# Variants of a nanobody against a cyclophilin-like domain

The starting design was a 121-residue nanobody seated on strands and adjoining loops of its target, a cyclophilin-like domain-containing protein from Oscillospiraceae. All structures and outcomes described here are model predictions, not experimental results.

Target sequence: MINLQIGERNLTAELEGNSSAQAFLELLQEGPVTVQMHDYGNFEKVGPLPTSLPENNQQITTEPGDIILYQGNSITVYYDVNTWNFTRLGRVQGVTQQELKDILGEGDVAITFTLSNS

Starting nanobody: EVQLVESGGGLVQPGGSLTLSCAASGSTSSIHIMAWYRQAPGKKRELVAGIDSGGYTVYMDSVKGRFTISRDNAKNSVYLQMNSLRAEDTAVYYCTAGTRPGRGVSYYKYWGQGTLVTVSS

Backbone model:
Amino acid sequence: MINLQIGERNLTAELEGNSSAQAFLELLQEGPVTVQMHDYGNFEKVGPLPTSLPENNQQITTEPGDIILYQGNSITVYYDVNTWNFTRLGRVQGVTQQELKDILGEGDVAITFTLSNS
Amino acid sequence: EVQLVESGGGLVQPGGSLTLSCAASGSTSSIHIMAWYRQAPGKKRELVAGIDSGGYTVYMDSVKGRFTISRDNAKNSVYLQMNSLRAEDTAVYYCTAGTRPGRGVSYYKYWGQGTLVTVSS
């Protein structure tokens, strides 16, 4: 499990069992990662990782809460449905689409990723 | 500003093949995604296939295995090889371009004027 801190809110996400998600976990073991996210297409919040991670791309149709890696260095939190050749890192748990949209807010947002139990 | 020009449409019999081409011109440095949409009479535009600058592709289910999208980054061009054509593939095909990958029309800022593909006996 990992945490997403968004403003004063904290969400939890379950990681996928792939080598990309494992590399992301290892990055978070080095400390919190804060990503300055931009809203795109009214479907997603996207921003750059500090390093590139290995890819496990498949054609994926996203669901609200999906945490997606694109081209190794772009991390996205989806709050709607999109389809492309992506790597899923994990999924936010315990929220509805509307709750997630409200927490993420309009426009740009900073998301801090941390390990659970840290 | 980016302009997209399609070519290669036409009339073909069921089971036949066509290749669509699209060339981008103008301020093309911001283009990351090129894609083909189609619109059949009375239907909404739908994503047929897309390709990013790294060569990763997406296809709609009904064309997977029959259509192949490809890209020449040096020519800023995208191609759609359409094999085993069916009457249901009859539509106006649009070349599109954008900066981020997605299936929604809002992902694509630039649109060509379209090329008609008719699959009929």

Residues are numbered sequentially along each chain, not by an antibody scheme. In the binder's CDR1 and CDR2, H32 and D52 hydrogen-bonded to target Y70, while I33 and V58 rested against target W84. In CDR3, P101 lay against target Y70, W84 and F86. Binder T99, R100 and Y107 gathered around target Y40, and R100 also formed a salt bridge with target E44. Each candidate was compared with its parent sequence, the best design up to that point.

## G102N

G102N, applied to this binder, was predicted to yield looser binding. The CDR3 glycine had only grazed target N82, T83 and W84. The candidate could not be placed reliably, so a shortage of room for a side chain, or a need for glycine's backbone freedom, remained conjecture.

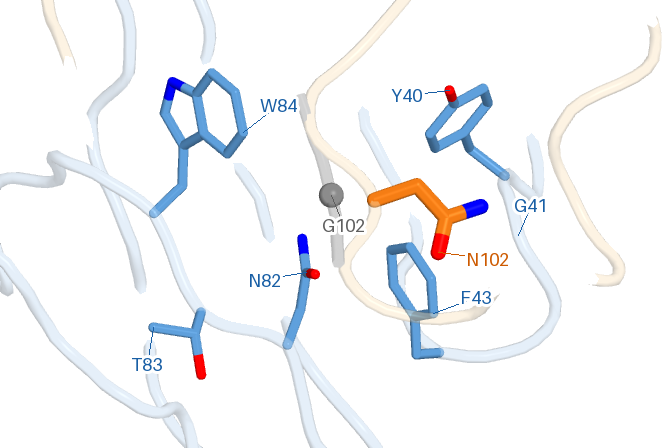
G102N near target F43, N82, T83 and W84, with the old side chain in gray, the new one in orange and target residues in blue. The close-ups each come from a single predicted structure, whose polar contacts are dashed; the text goes by what most predictions agree on, which may be fewer bonds.

## V58N

Computed affinity following V58N turned out about the same, and valine was retained. This CDR2 valine had touched target Q59 and W84, whereas asparagine touched only W84. Elsewhere, backbone hydrogen bonds to target N85 and Q59 disappeared while others formed, including one from binder D52 to target W84. The gains and losses may have cancelled.

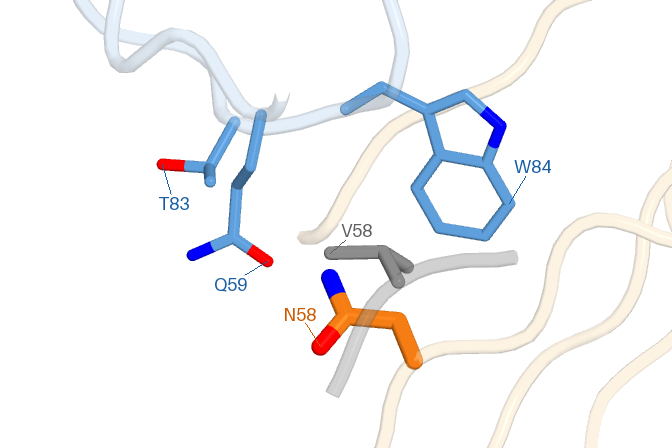
V58N beside target Q59, T83 and W84.

## H32K

Following H32K, predicted binding was enhanced, and the candidate became the parent sequence. The CDR1 histidine had packed against and hydrogen-bonded to target Y70 and Q71; lysine kept just the bond to Q71. However, binder D52 now engaged target W84, and binder S53 bonded to target Q71. The benefit may have come from this resettling of CDR2, although some of that loop's other contacts were lost.

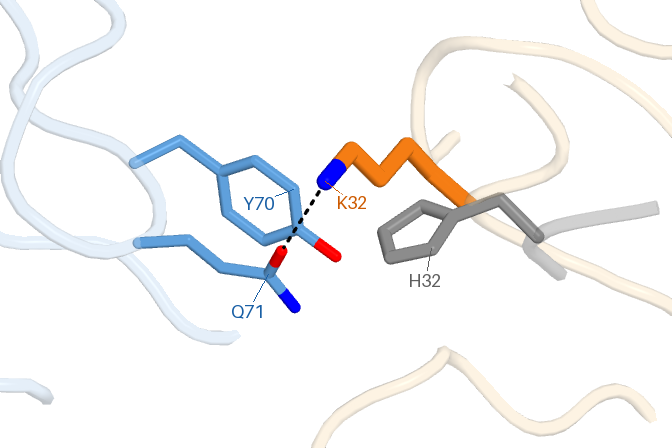
H32K with target Y70 and Q71.

## P101E

The P101E variant's affinity was estimated to be far lower than that of the parent sequence. Proline had nestled against the rings of target Y70, W84 and F86, with its backbone bonded to target N82. No dependable binding arrangement emerged for glutamate, whose charge would probably be costly to bury among aromatic rings.

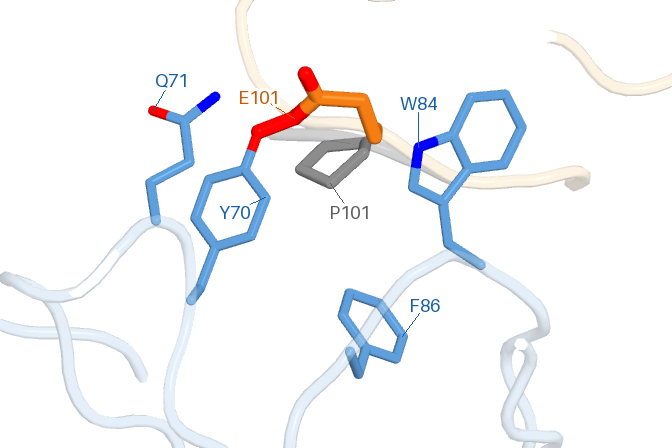
P101E among target Y70, Q71, W84 and F86.

## T99I+Y108W

The T99I+Y108W pair greatly reduced predicted affinity. Binder T99 had hydrogen-bonded to target Y40 through both side chain and backbone, while binder Y108 had no persistent target contact. Isoleucine lacks threonine's hydroxyl, a plausible cause, but the complex was too uncertain to inspect and neither mutation was tested alone.

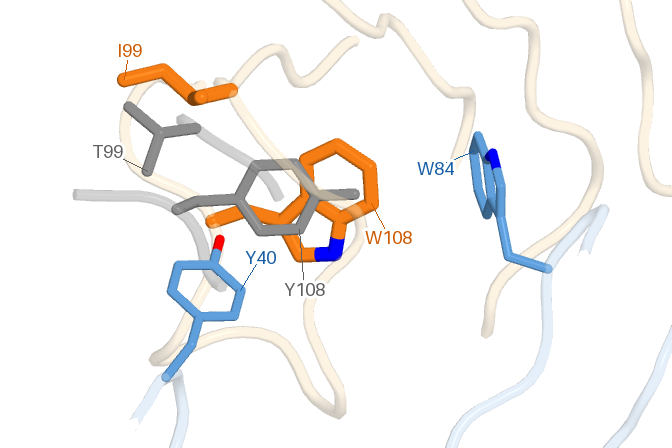
T99I+Y108W with target Y40 and W84.

## G104S

G104S yielded a tighter binder in the predictions and was carried forward. Glycine had made no lasting contact here, whereas serine lay against target F43. Its binder neighbor R103 also gained a hydrogen bond to the backbone of target T83. A small side chain may have both filled a gap and steadied this stretch of CDR3.

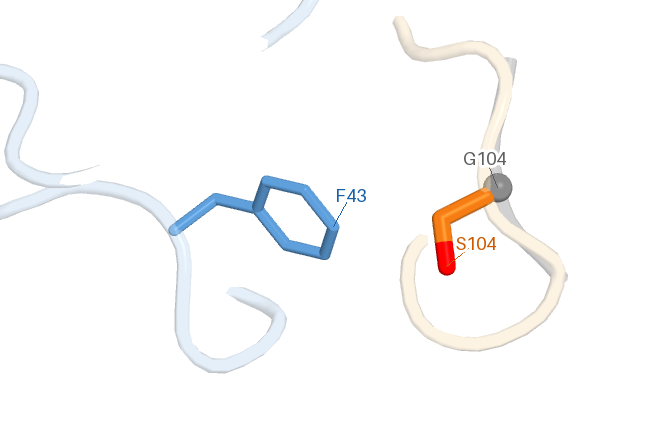
G104S next to target F43.

## K32N+T99S

Modelled affinity following K32N+T99S turned out higher, and both mutations entered the parent sequence. Asparagine kept lysine's hydrogen bond to target Q71 and added bonding and packing with target Y70. Serine preserved threonine's hydrogen bonds to target Y40 and also packed against it. Short polar groups seemed to suit both tyrosines, though the credit could not be divided.

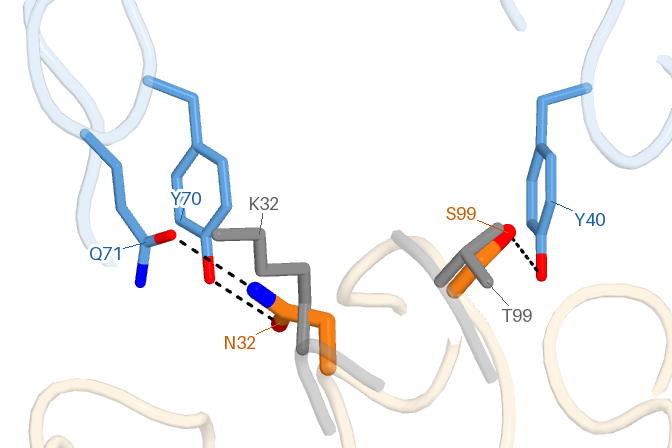
K32N+T99S with target Y40, Y70 and Q71.

## R100W

Following R100W, predicted binding was sharply reduced. Arginine had combined packing against target Y40 and V46 with a salt bridge to E44 and hydrogen bonds to S74 and Y40. Tryptophan kept the packing and extended it to target Y70 and S74, but made none of those polar links. Binder S99 and R103 lost hydrogen bonding too. Aromatic bulk apparently could not replace arginine's charge and donor groups.

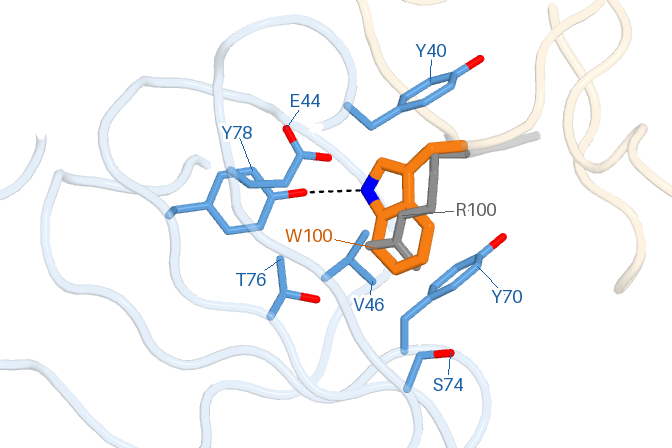
R100W amid target Y40, E44, V46, Y70 and S74.

## S99M

The S99M variant's affinity was estimated to be far below that of the parent sequence. Methionine retained the backbone bond to target Y40 but lost serine's side-chain bond and packing there. Binder N32 and Y56 also shed contacts. Consistent with T99I+Y108W, this suggested that the position favored a small side chain bearing a hydroxyl.

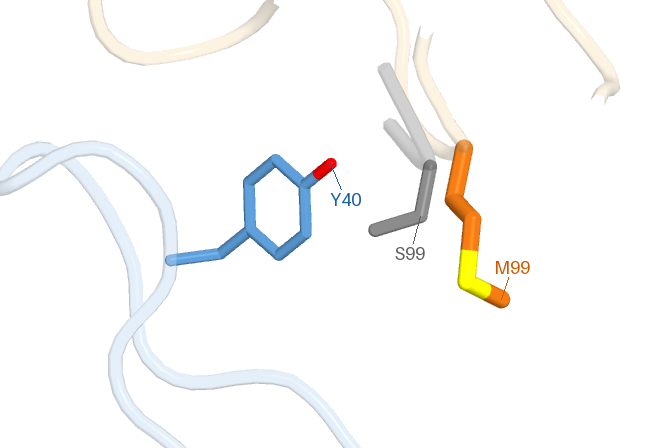
S99M beside target Y40.

## D52V

The D52V substitution strongly reduced computed affinity. The CDR2 aspartate had hydrogen-bonded to target Y70 and W84. Valine still touched W84, but its side chain could bond to neither, and binder N32 and S53 lost their bonds to target Q71. The aspartate probably supported a polar network spanning CDR1 and CDR2.

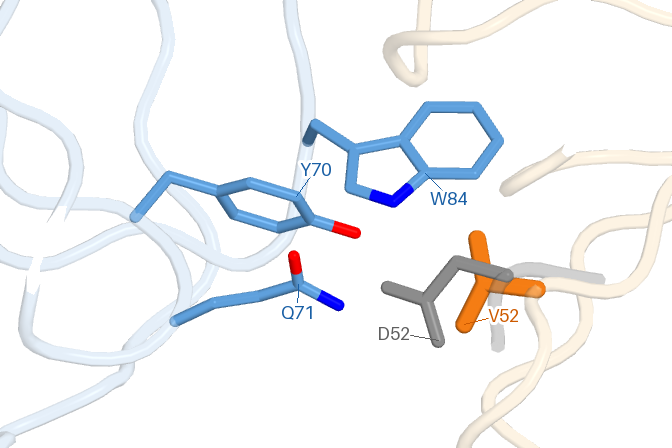
D52V with target Y70, Q71 and W84.

## D52N+K109Q

D52N+K109Q, applied to the parent sequence, was predicted to yield a looser binder. Asparagine kept the bond to target Y70 and the packing against W84, but lost the hydrogen bond to W84; binder Y56 lost its bond to target Q59. In CDR3, glutamine touched target Y40 as lysine had. The contacts pointed toward position 52, where an amide is a poorer acceptor than a carboxylate, without excluding an effect of K109Q.

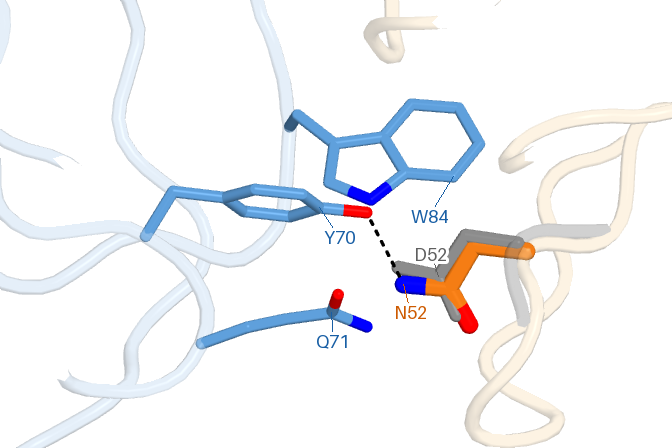
D52N near target Y70, Q71 and W84.

## N32Q+R103T

Predicted affinity following N32Q+R103T turned out lower. The longer glutamine still bonded to target Q71 but gave up asparagine's contacts with target Y70. Threonine kept the backbone bond to target N82 but lost arginine's packing and hydrogen bond with target T83. Either loss, or both, could have been responsible.

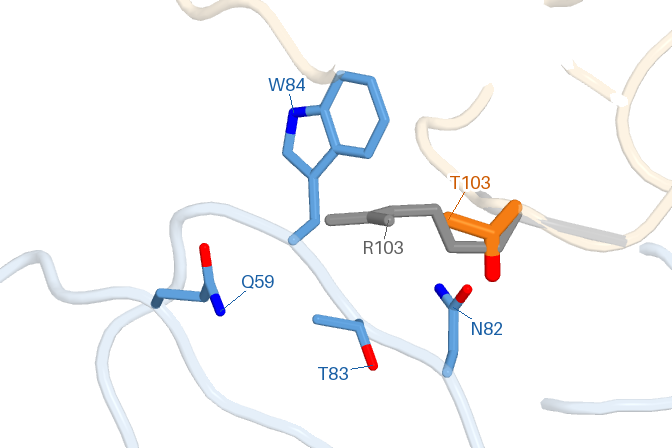
R103T with target Q59, N82, T83 and W84.

## P101L+S104N

Following P101L+S104N, modelled binding was much reduced. The mutations replaced the proline against target Y70, W84 and F86 and the serine against target F43, and the candidate found no well-defined position on the target. Leucine is nonpolar but lacks proline's compact, constraining ring, which may have mattered. A contribution from S104N could not be ruled out.

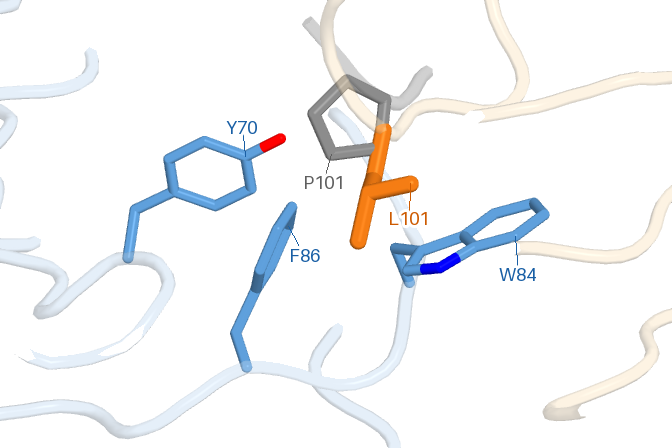
P101L among target Y70, W84 and F86.

## Y107I

The Y107I variant's affinity was estimated to be lower than that of the parent sequence. This CDR3 tyrosine had spanned target Y40, F43, E44 and N82, hydrogen-bonding to E44 and N82. Isoleucine held on to Y40 and F43 only, and binder R103, S104 and S106 also lost contacts. It seemed to reproduce some of the ring's packing without tyrosine's polar reach.

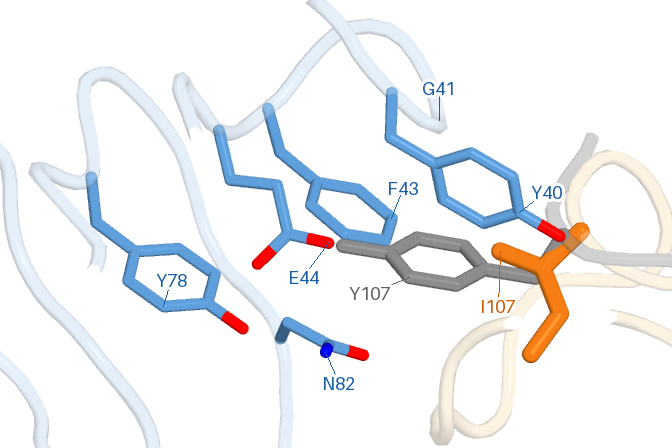
Y107I with target Y40, F43, E44 and N82.

## Y107D

The Y107D substitution severely reduced predicted affinity. Of tyrosine's contacts, aspartate kept only the backbone bond to target Y40, and binder S99 lost its bonds to the same residue. Binder R103 found new partners, including a salt bridge to target D80, but these evidently did not compensate. Lost packing and a negative charge near target E44 were likely causes.

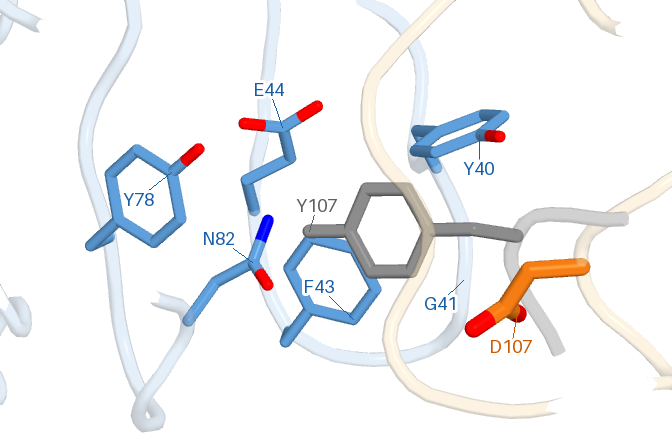
Y107D near target Y40, F43, E44 and N82.

## P101Y

P101Y was predicted to yield a far looser binder. As in the other candidates lacking this proline, the model gave no trustworthy structure from which to read new contacts. Although target Y70, W84 and F86 are aromatic, tyrosine may have been too large for the space beside them or unable to hold the loop's shape.

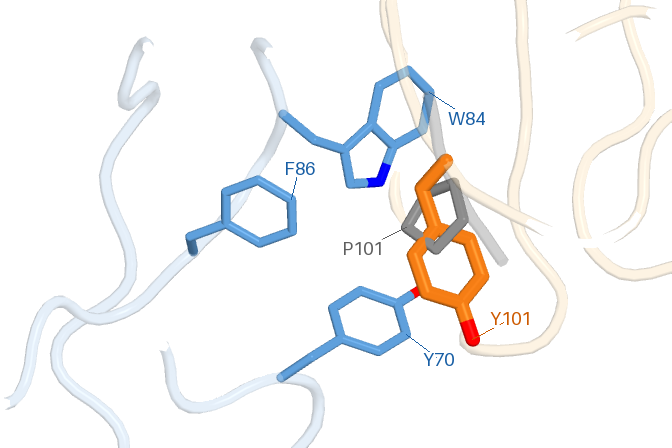
P101Y beside target Y70, W84 and F86.

## Y107L

Computed affinity following Y107L turned out lower. Leucine touched only target F43, giving up tyrosine's contacts with target Y40, E44 and N82, and binder S99 lost its bonds to Y40. Like isoleucine, it cost less than aspartate, suggesting that nonpolar bulk supplied part of what this site needed.

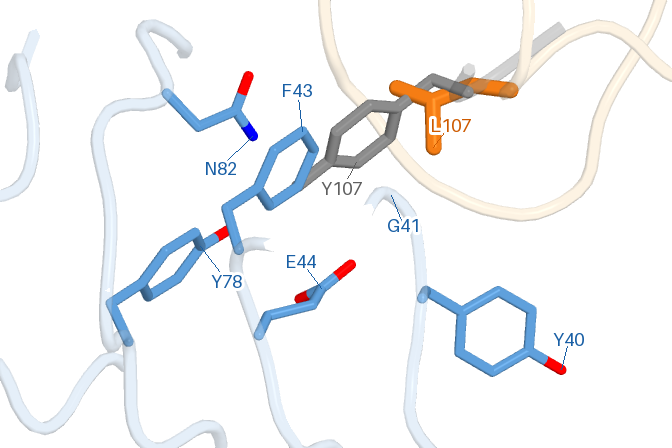
Y107L amid target Y40, F43, E44 and N82.

## H32N+T99S+G104S

The best design overall came from carrying forward H32K, then G104S, then K32N+T99S. Its net changes were H32N+T99S+G104S. It was predicted to bind far better than the starting design, and its interface was modelled with confidence.

Final nanobody: EVQLVESGGGLVQPGGSLTLSCAASGSTSSINIMAWYRQAPGKKRELVAGIDSGGYTVYMDSVKGRFTISRDNAKNSVYLQMNSLRAEDTAVYYCTAGSRPGRSVSYYKYWGQGTLVTVSS

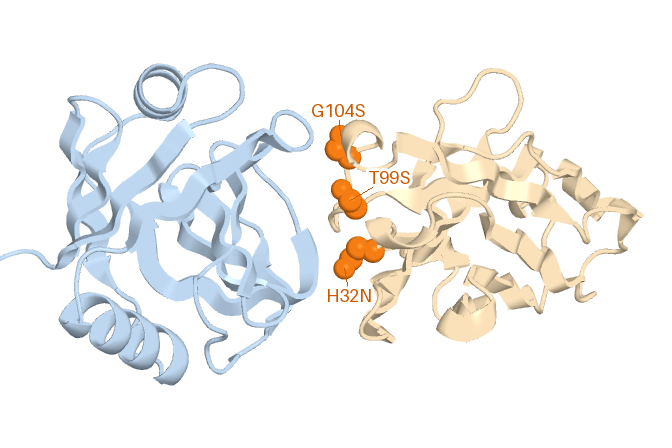
The whole final complex, with the target in pale blue, the binder in pale orange and the side chains that differ from the start as orange spheres.

## What this target wants from a binder

The predictions favored a CDR3 that combined close packing against the target's aromatic residues with specific polar links. Binder P101 fitted against target Y70, W84 and F86. Binder R100 supplied a long, positive side chain for target Y40, V46 and E44, and binder Y107 offered both a ring for target Y40 and F43 and a hydroxyl for target E44 and N82. In CDR2, aspartate at position 52 linked target Y70 and W84.

Around these anchors, the predictions preferred small polar residues: serine at 104 against target F43 and, as a pair, asparagine at 32 for target Y70 and Q71 with serine at 99 for target Y40. Glycine outranked asparagine at 102, while position 58 accepted either valine or asparagine.

The predictions argued most strongly against replacing binder P101, trading the polar groups at 52, 99 or 100 for hydrophobic ones, and putting aspartate at 107. Despite the target's many aromatic rings, added hydrophobic bulk did not make up for lost hydrogen bonds or charge pairing.